The target is the HTH arsR-type domain-containing protein from unclassified Candidatus Saccharibacteria.

Target sequence: MYEKIFQLQEEVFKVLANQKRLEIIQLLSNNKLCVTEMIDMLGLSQSNLSQHLSLMRRAGLLKVTKNGTKVYYQLTDSKLAELVFSVRDFLIDHEQLDDETKQYFTKPQQLYPLAKDAVCGMRLSAARASYHTEYNEQEYFFCASGCHDLFVDNPQKYAMQNSKHKEMFSEQQN

Starting binder design, a minibinder: NKELEEAKALYLSQMAQVYPKVEALEGRLQELLAQGGKENDEEADRVFFDLNQYQVDFDSLERRLDRVLREMEEERRQQ

In silico complex, binder last:
């Protein structure tokens, strides 16, 4: 009936009414991620992340797929990300924000924060990364201080791996 | 280097023990989701939590293995 769609909408918006679940939707907007990656990106415990993912899964917002040895999560439909981005755009346009703050929120890494650690290959959130450095006018982000230190000690080694197929520089078996 | 070979064998062995649990739990989760119902939702949540923990365990072992393989390659290049 006419009112049923509003009940269904309310159920979805109740799930979306959480800062971490909104961040999850943005991280997954064009990606699939495993739980290990999301733990690191969001700074959550496995238990807390699993609670958020379970609520989203029950509401039909996520699907779970297996690829190789890993279980991945992704949005059921990209429309969920478009919804979250539309609200974001509305807030940027109508909140009393100064120009500097508006420009910060429109930076690509604030919209599409996924980056890859050039040392260990782990995907991470550039928007939340505590470890980063610039090399040859390109910003690099790291999952931990160990990866950061290794890069700083030999940036050419890891920057070259990131710009070329890493199989040319490392072989698992010879 | 025997230390690196032993570490490689250890991590592969541990991964071989963890991975079937990941597969079984993922398969069980899909079965519960296909059946539906409120009772199955609670079981699905318990399976879901276990799946995520084993996935984290497997990924930790994989990272340790990757580090060992890189060290072995560096030693081969030096010889």
């Amino acid at each position: 009936m006419y009112e049923k769609i509003f009940q269904l909408q309310e159920e979805v918006f109740k799930v979306l009414a959480n800062q971490k679940r909104l961040e999850i939707i943005q991280l997954l907007s064009n990606n699939k991620l495993c739980v290990t990656e999301m733990i690191d990106m969001l700074g959550l415990s496995q238990s807390n992340l699993s609670q958020h993912l379970s609520l989203m899964r029950r509401a039909g917002l996520l699907k779970v797929t297996k690829n190789g040895t890993k279980v991945y999560y992704q949005l059921t439909d990209s429309k969920l990300a478009e919804l979250v981005f539309s609200v974001r755009d509305f807030l940027i346009d109508h909140e009393q924000l100064d120009d500097e703050t508006k420009q910060y929120f429109t930076k690509p890494q604030q919209l599409y924060p996924l980056a890859k650690d050039a040392v260990c290959g782990m995907r991470l959130s550039a928007a939340r990364a505590s470890y980063h450095t610039e090399y040859n006018e390109q910003e690099y982000f790291f999952c931990a201080s160990g990866c950061h230190d290794l890069f700083v000690d030999n940036p050419q080694k890891y920057a070259m791996q990131n710009s070329k197929h890493k199989e040319m520089f490392s072989e698992q078996q010879n | 280097n025997k230390e690196l070979e032993e570490a490689k064998a250890l991590y592969l062995s541990q991964m071989a023990q963890v991975y079937p649990k990941v597969e079984a739990l993922e398969g069980r989760l899909q079965e519960l989701l296909a059946q539906g119902g409120k009772e199955n939702d609670e079981e699905a949540d318990r399976v879901f939590f276990d799946l995520n923990q084993y996935q984290v365990d497997f990924d930790s072992l994989e990272r340790r293995l990757d580090r060992v393989l890189r060290e072995m390659e560096e030693e081969r290049r030096q010889q």

Every structure and every outcome described here is computed, not measured.

## Step 1: E26Y and Q53K

Problem: Take the starting design and change helix 1 of the binder at E26Y and helix 2 at Q53K. What happens when an acid becomes an aromatic and a neutral side chain becomes a base?

Solution: The pair underperforms the starting design in silico, so the starting design remains the best design so far. There, E26 packs against the target's K66 and V71, while Q53 sits only at the edge of the target's Q46. Neither new side chain is placed reliably by the model. The contacts therefore don't explain the drop, or say which change is behind it.

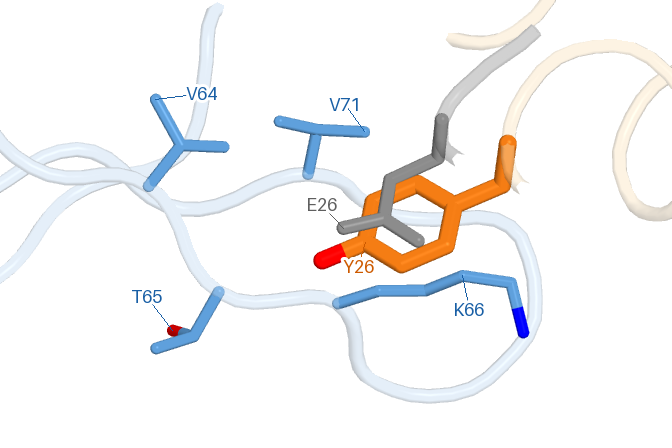
Close-up of E26Y, with the old side chain in gray, the new one in orange and the target's V64, T65, K66 and V71 in blue. In every panel, a dashed line is a polar contact in that particular model; only those that persist from model to model count as bonds in the text.

## Step 2: L33E and D41E

Problem: Now return to the starting design and make L33E in helix 1 and D41E in helix 2. One swaps a greasy side chain for an acid; the other only lengthens an acid. Does either matter?

Solution: Together they outperform the starting design in silico, and both are carried forward. L33 packs against the target's R57, whereas E33 forms a salt bridge with it. D41 offers a backbone H-bond to the target's R58; E41 instead reaches R57 with a salt bridge. A likely reason is charge: acids suit a basic patch. How much each change contributes is unknown.

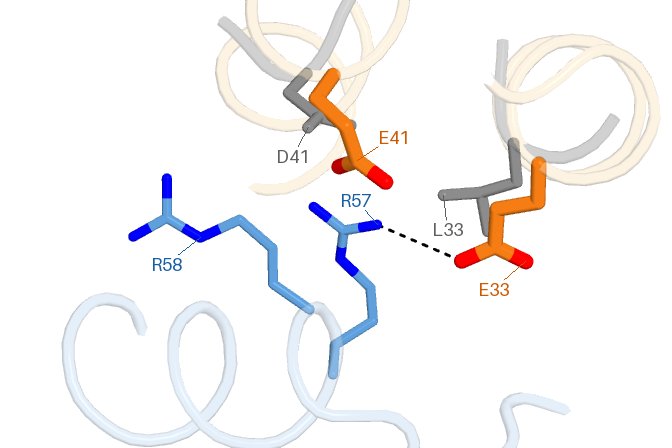
Close-up of L33E and D41E beside the target's R57 and R58.

## Step 3: F48H and N52A

Problem: Two neighbors on helix 2 change at once, F48H and N52A. How much does the design depend on the originals?

Solution: Predicted affinity decreases sharply, and the best design so far stays as it was. F48 packs on the target's L53, S54, R57 and Y73. N52 packs on V35 and H-bonds to S50 and Y73. The model gives no dependable position for H48 or A52. One probable factor is that alanine has no polar group to replace the H-bonds of N52, but the two changes aren't separated.

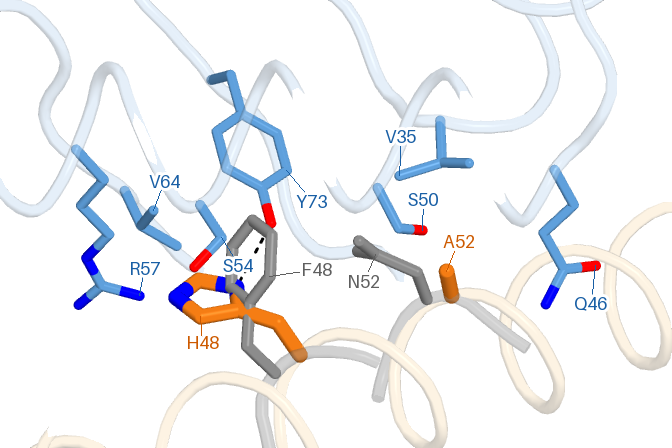
Close-up of F48H and N52A, with the target's V35, Q46, S50, S54, R57, V64 and Y73.

## Step 4: F48M and N52H

Problem: The same two positions again, now as F48M and N52H. Can a flexible greasy side chain and a polar ring do the work?

Solution: This pair is strongly disfavored by the calculation and is not kept. H52 retains the H-bonds to the target's S50 and Y73 and packs on V35, Q46, S50 and Y73. M48, however, touches only V64, giving up all four of F48's partners. Further along, Y19 and E23 of the binder lose their contacts with the target's K66. Since H52 looks well engaged, those losses are the likelier cause, though the pairing leaves doubt.

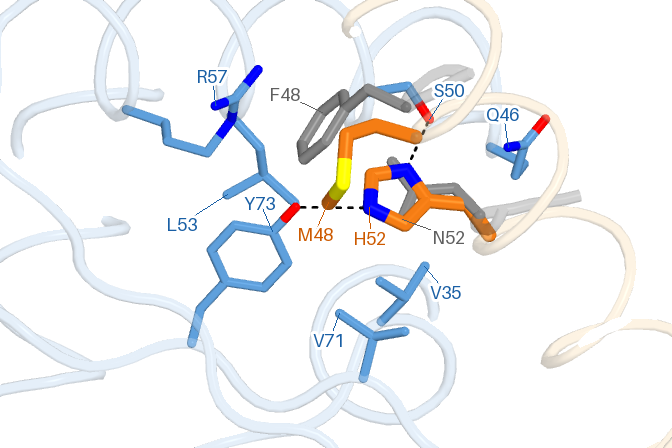
Close-up of F48M and N52H, with the target's V35, Q46, S50, L53, R57, V71 and Y73.

## Step 5: E33Y and Q53K

Problem: The best design so far carries E33. What if it becomes aromatic, E33Y, alongside Q53K on helix 2?

Solution: The pair underperforms in silico and is dropped. E33 makes a salt bridge with the target's R57; Y33 merely packs on it. K53 stays at the margin of Q46, just as Q53 does, and the binder's Q55 loses its packing on K70. The plausible reason is that tyrosine has no negative charge to offer the arginine, though Q53K may share the blame.

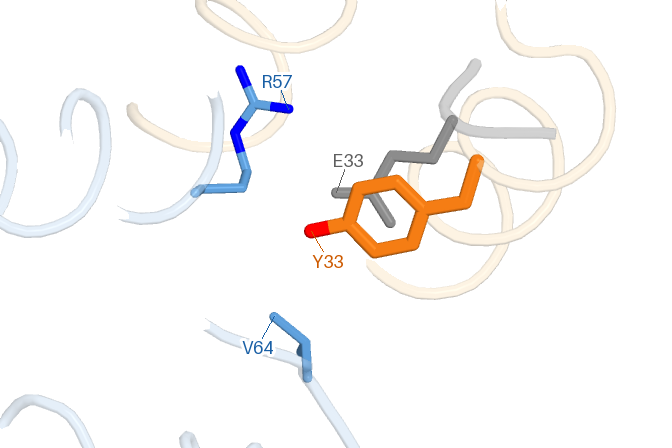
Close-up of E33Y, with the target's R57 and V64.

## Step 6: F49Y and N52W

Problem: Helix 2 now receives F49Y and N52W. Does a much larger side chain at 52 buy a better interface?

Solution: No: predicted affinity decreases, and neither change is kept. W52 packs on many target residues, V35, M38, I39, Q46, L49, S50, L53 and Y73, and H-bonds to the backbone of Q46. It gives up N52's H-bonds to S50 and Y73. F49 packs on S50 and Q51, while Y49 packs on S47. The binder's E23 also loses its salt bridge with K66, although E26 gains one. Added contact perhaps doesn't repay the lost polar pairing.

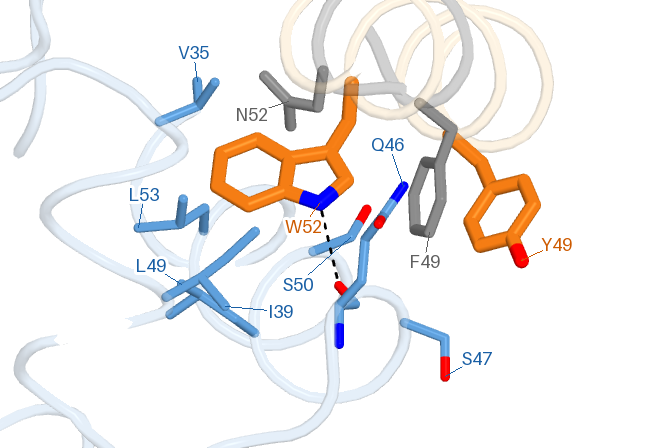
Close-up of F49Y and N52W, with the target's V35, I39, Q46, S47, L49, S50 and L53.

## Step 7: E26Y

Problem: E26Y returns, this time alone and on the improved background. Should we expect the result of step 1?

Solution: Here the change is favored by the calculation, and Y26 is carried forward. E26 packs on the target's K66 and V71. Y26 packs on V64, T65 and K66, and its side chain H-bonds to the backbone of K66. Probably tyrosine works because it joins a broad aromatic surface to a polar hydroxyl. The earlier failure included Q53K and a different background, so it can't be pinned on E26Y.

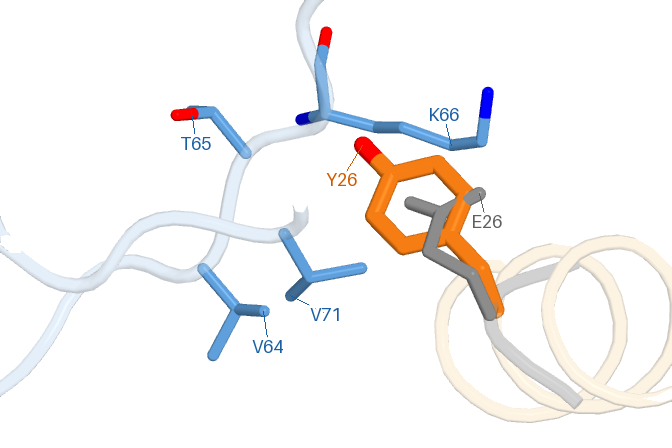
Close-up of E26Y, with the target's V64, T65, K66 and V71.

## Step 8: D66F

Problem: D66, on helix 2, has no steady contact with the target. Is D66F therefore harmless?

Solution: Not by this calculation: the change underperforms by a wide margin and is discarded. F66 finds no steady partner either. The differences lie elsewhere, where Y19 loses its H-bond to and packing on the target's K66, and Y26 loses its H-bond to that residue's backbone. New packing by M15 and V22 on T69, and by Y19 on G68, doesn't compensate. How position 66 causes this, the contacts don't show.

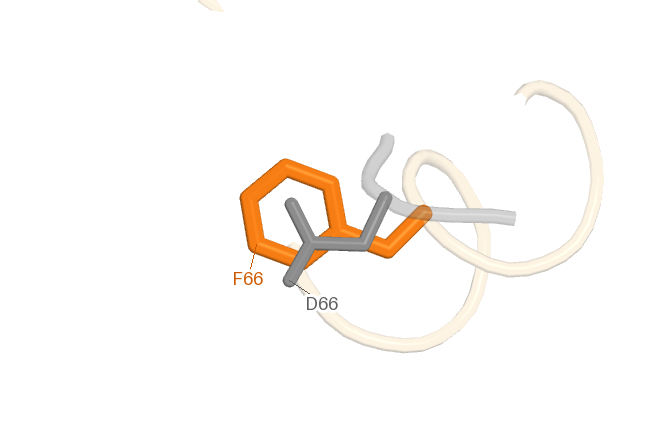
Close-up of D66F, with no target residue near enough to be drawn.

## Step 9: F48I and F49T

Problem: Two adjacent phenylalanines on helix 2 shrink: F48I and F49T. Is a smaller side chain enough?

Solution: Predicted affinity decreases greatly, and both phenylalanines stay. F48 packs on the target's L53, S54, R57 and Y73, but I48 keeps only R57. F49 packs on S47 and S50, while T49 has no steady contact. Y19 also loses its H-bond to K66. The smaller side chains presumably cover too little surface, though the pair can't be divided.

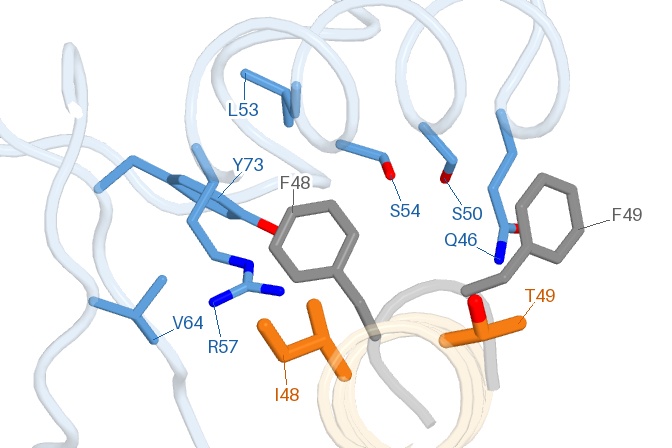
Close-up of F48I and F49T, with the target's Q46, S50, L53, S54, R57, V64 and Y73.

## Step 10: F48E and F49N

Problem: The same two positions turn polar instead, F48E and F49N. Can polarity replace aromatic packing?

Solution: In this model it can: the pair outperforms the best design so far, and both changes are carried forward. E48 forms a salt bridge with the target's R57, H-bonds to S54 and Y73, and packs on S54, R57 and Y73. N49 H-bonds to Q46 through both its side chain and its backbone. The binder's D45 loses an H-bond to S54. The gain probably reflects an acid meeting a basic, polar surface, with N49's share unresolved.

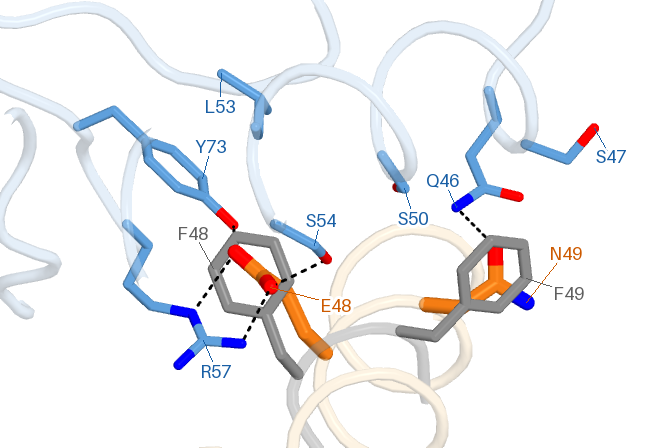
Close-up of F48E and F49N, with the target's Q46, S47, S50, L53, S54, R57 and Y73.

## Step 11: E48P

Problem: One change tests the new acid on helix 2: E48P. What does the design lose without it?

Solution: A great deal, by prediction: E48P is heavily disfavored, and E48 remains. E48 has its salt bridge with the target's R57 and H-bonds to S54 and Y73. P48 isn't placed with confidence, so its own contacts can't be read. Still, proline has neither the charge nor the polar side chain to replace those interactions, which likely contributes.

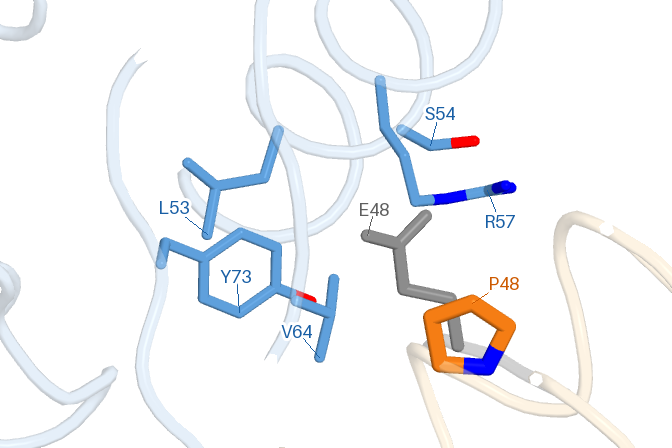
Close-up of E48P, with the target's L53, S54, R57, V64 and Y73.

## Step 12: A44E and D66F

Problem: Add another acid on helix 2, A44E, together with D66F. Does more negative charge keep helping?

Solution: The calculation sees essentially no difference, and the best design so far is left alone. A44 only grazes the target's R57, whereas E44 forms a salt bridge with it. F66 again has no steady contact, and E33 loses its packing on R57. Perhaps another acid adds little because R57 already pairs with E33, D45 and E48. A separate cost from D66F can't be excluded.

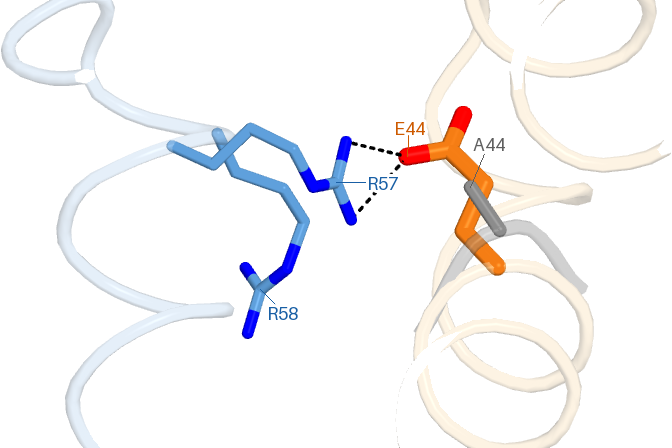
Close-up of A44E, with the target's R57 and R58.

## Step 13: Y19F and E48D

Problem: Two small trims: Y19F on helix 1 removes a hydroxyl, and E48D on helix 2 shortens an acid. Are they minor?

Solution: Far from it; predicted affinity falls steeply, and neither is retained. Y19's side chain H-bonds to the target's K66 and to the backbone of G68, while F19 only packs on G68 and T69. D48 keeps the R57 salt bridge and the S54 H-bond but loses Y73. The binder's whole pose shifts, and D45 loses its salt bridge with R57. The missing hydroxyl probably matters, but the shift blurs each change's share.

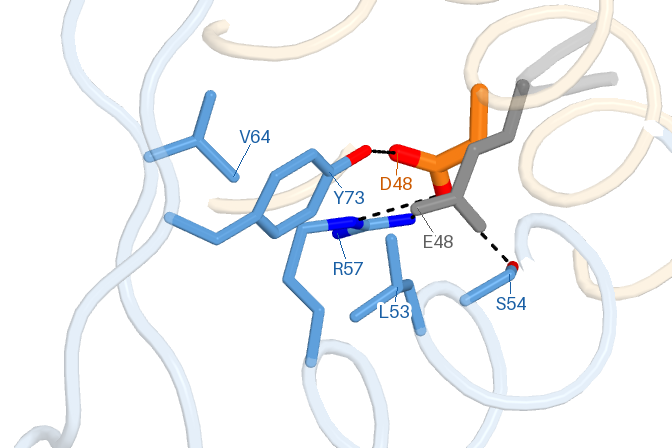
Close-up of E48D, with the target's L53, S54, R57, V64 and Y73.

## Step 14: Y26H

Problem: Y26 on helix 1 becomes another aromatic, Y26H. Is tyrosine essential?

Solution: Predicted affinity hardly moves, so Y26 stays by default. Y26 packs on the target's V64, T65, K66 and V71; H26 keeps K66 and V71. The binder's D45 gains packing on S54. Histidine's aromatic ring may be enough here, though the contacts alone don't settle why losing two partners costs so little.

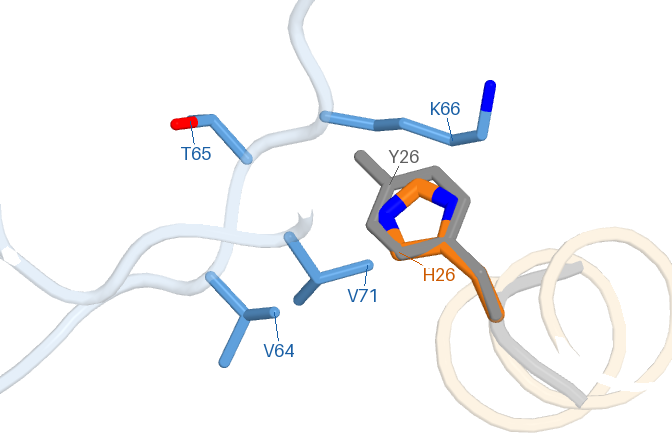
Close-up of Y26H, with the target's V64, T65, K66 and V71.

## Step 15: L51Y and F58I

Problem: On helix 2, L51Y adds a polar aromatic while F58I removes an aromatic. Which way does the balance tip?

Solution: The pair underperforms in silico and is not adopted. Y51 keeps L51's packing on the target's V71 and gains an H-bond to Y73. F58 packs on T69, but I58 has no steady contact. Meanwhile D59 and E62 lose their salt bridges with K70. Losing two charge pairs plausibly outweighs one new H-bond.

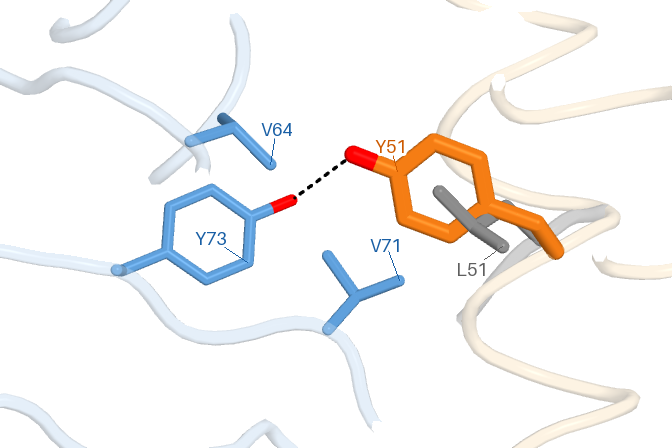
Close-up of L51Y, with the target's V64, V71 and Y73.

## Step 16: Y19Q and E48Y

Problem: Finally for these two positions, Y19Q and E48Y. Can an amide replace the phenol, and a phenol the acid?

Solution: The calculation strongly disfavors the pair, and it is rejected. Q19 packs only on the target's T69, without Y19's H-bonds to K66 and the backbone of G68. Y48 packs on R57 and V64, losing the salt bridge and both H-bonds of E48. D45 regains an H-bond to S54, but Y26 loses V64 and T65. Neutral tyrosine can't match the arginine's charge, a probable part of the loss.

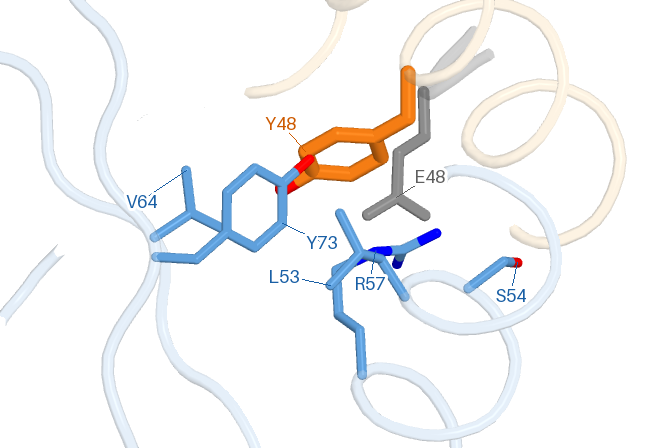
Close-up of E48Y, with the target's L53, S54, R57, V64 and Y73.

## The design that stands

The overall best is the design from step 10, predicted to be far better than the start. It carries L33E, D41E, E26Y, F48E and F49N.

Final design: NKELEEAKALYLSQMAQVYPKVEALYGRLQELEAQGGKENEEEADRVENDLNQYQVDFDSLERRLDRVLREMEEERRQQ

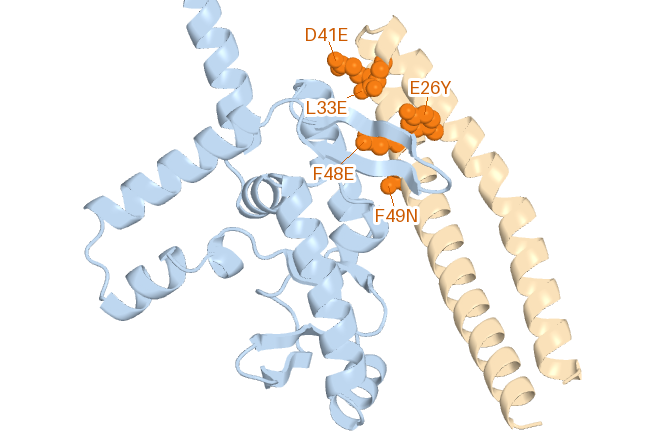
The whole final complex, with the target in pale blue, the binder in pale orange and the side chains that differ from the start as orange spheres.

## What this target wants from a binder

The predictions favor acids facing the target's basic residues: E33, D45 and E48 toward R57, E41 and D45 toward R58, E23 toward K66, and D59 and E62 toward K70. Position 48 is the most demanding. Glutamate is favored there, proline alone fails badly, and every other replacement tried fares far worse, though always with a partner change.

Elsewhere, the predictions favor a polar aromatic at 19, since both pairs that remove its hydroxyl do poorly. Position 26 suits an aromatic, with tyrosine and histidine nearly level. Asparagine at 52 holds S50 and Y73, and none of its paired replacements helps. Asparagine at 49 serves Q46, while L51 and F58 supply modest greasy contact.

What to avoid is trading charge pairs or H-bonds for bulk alone. Lysine at 53 is doubtful, having appeared only in losing pairs. Phenylalanine at 66 is a risk: it does badly alone and brings no gain beside A44E.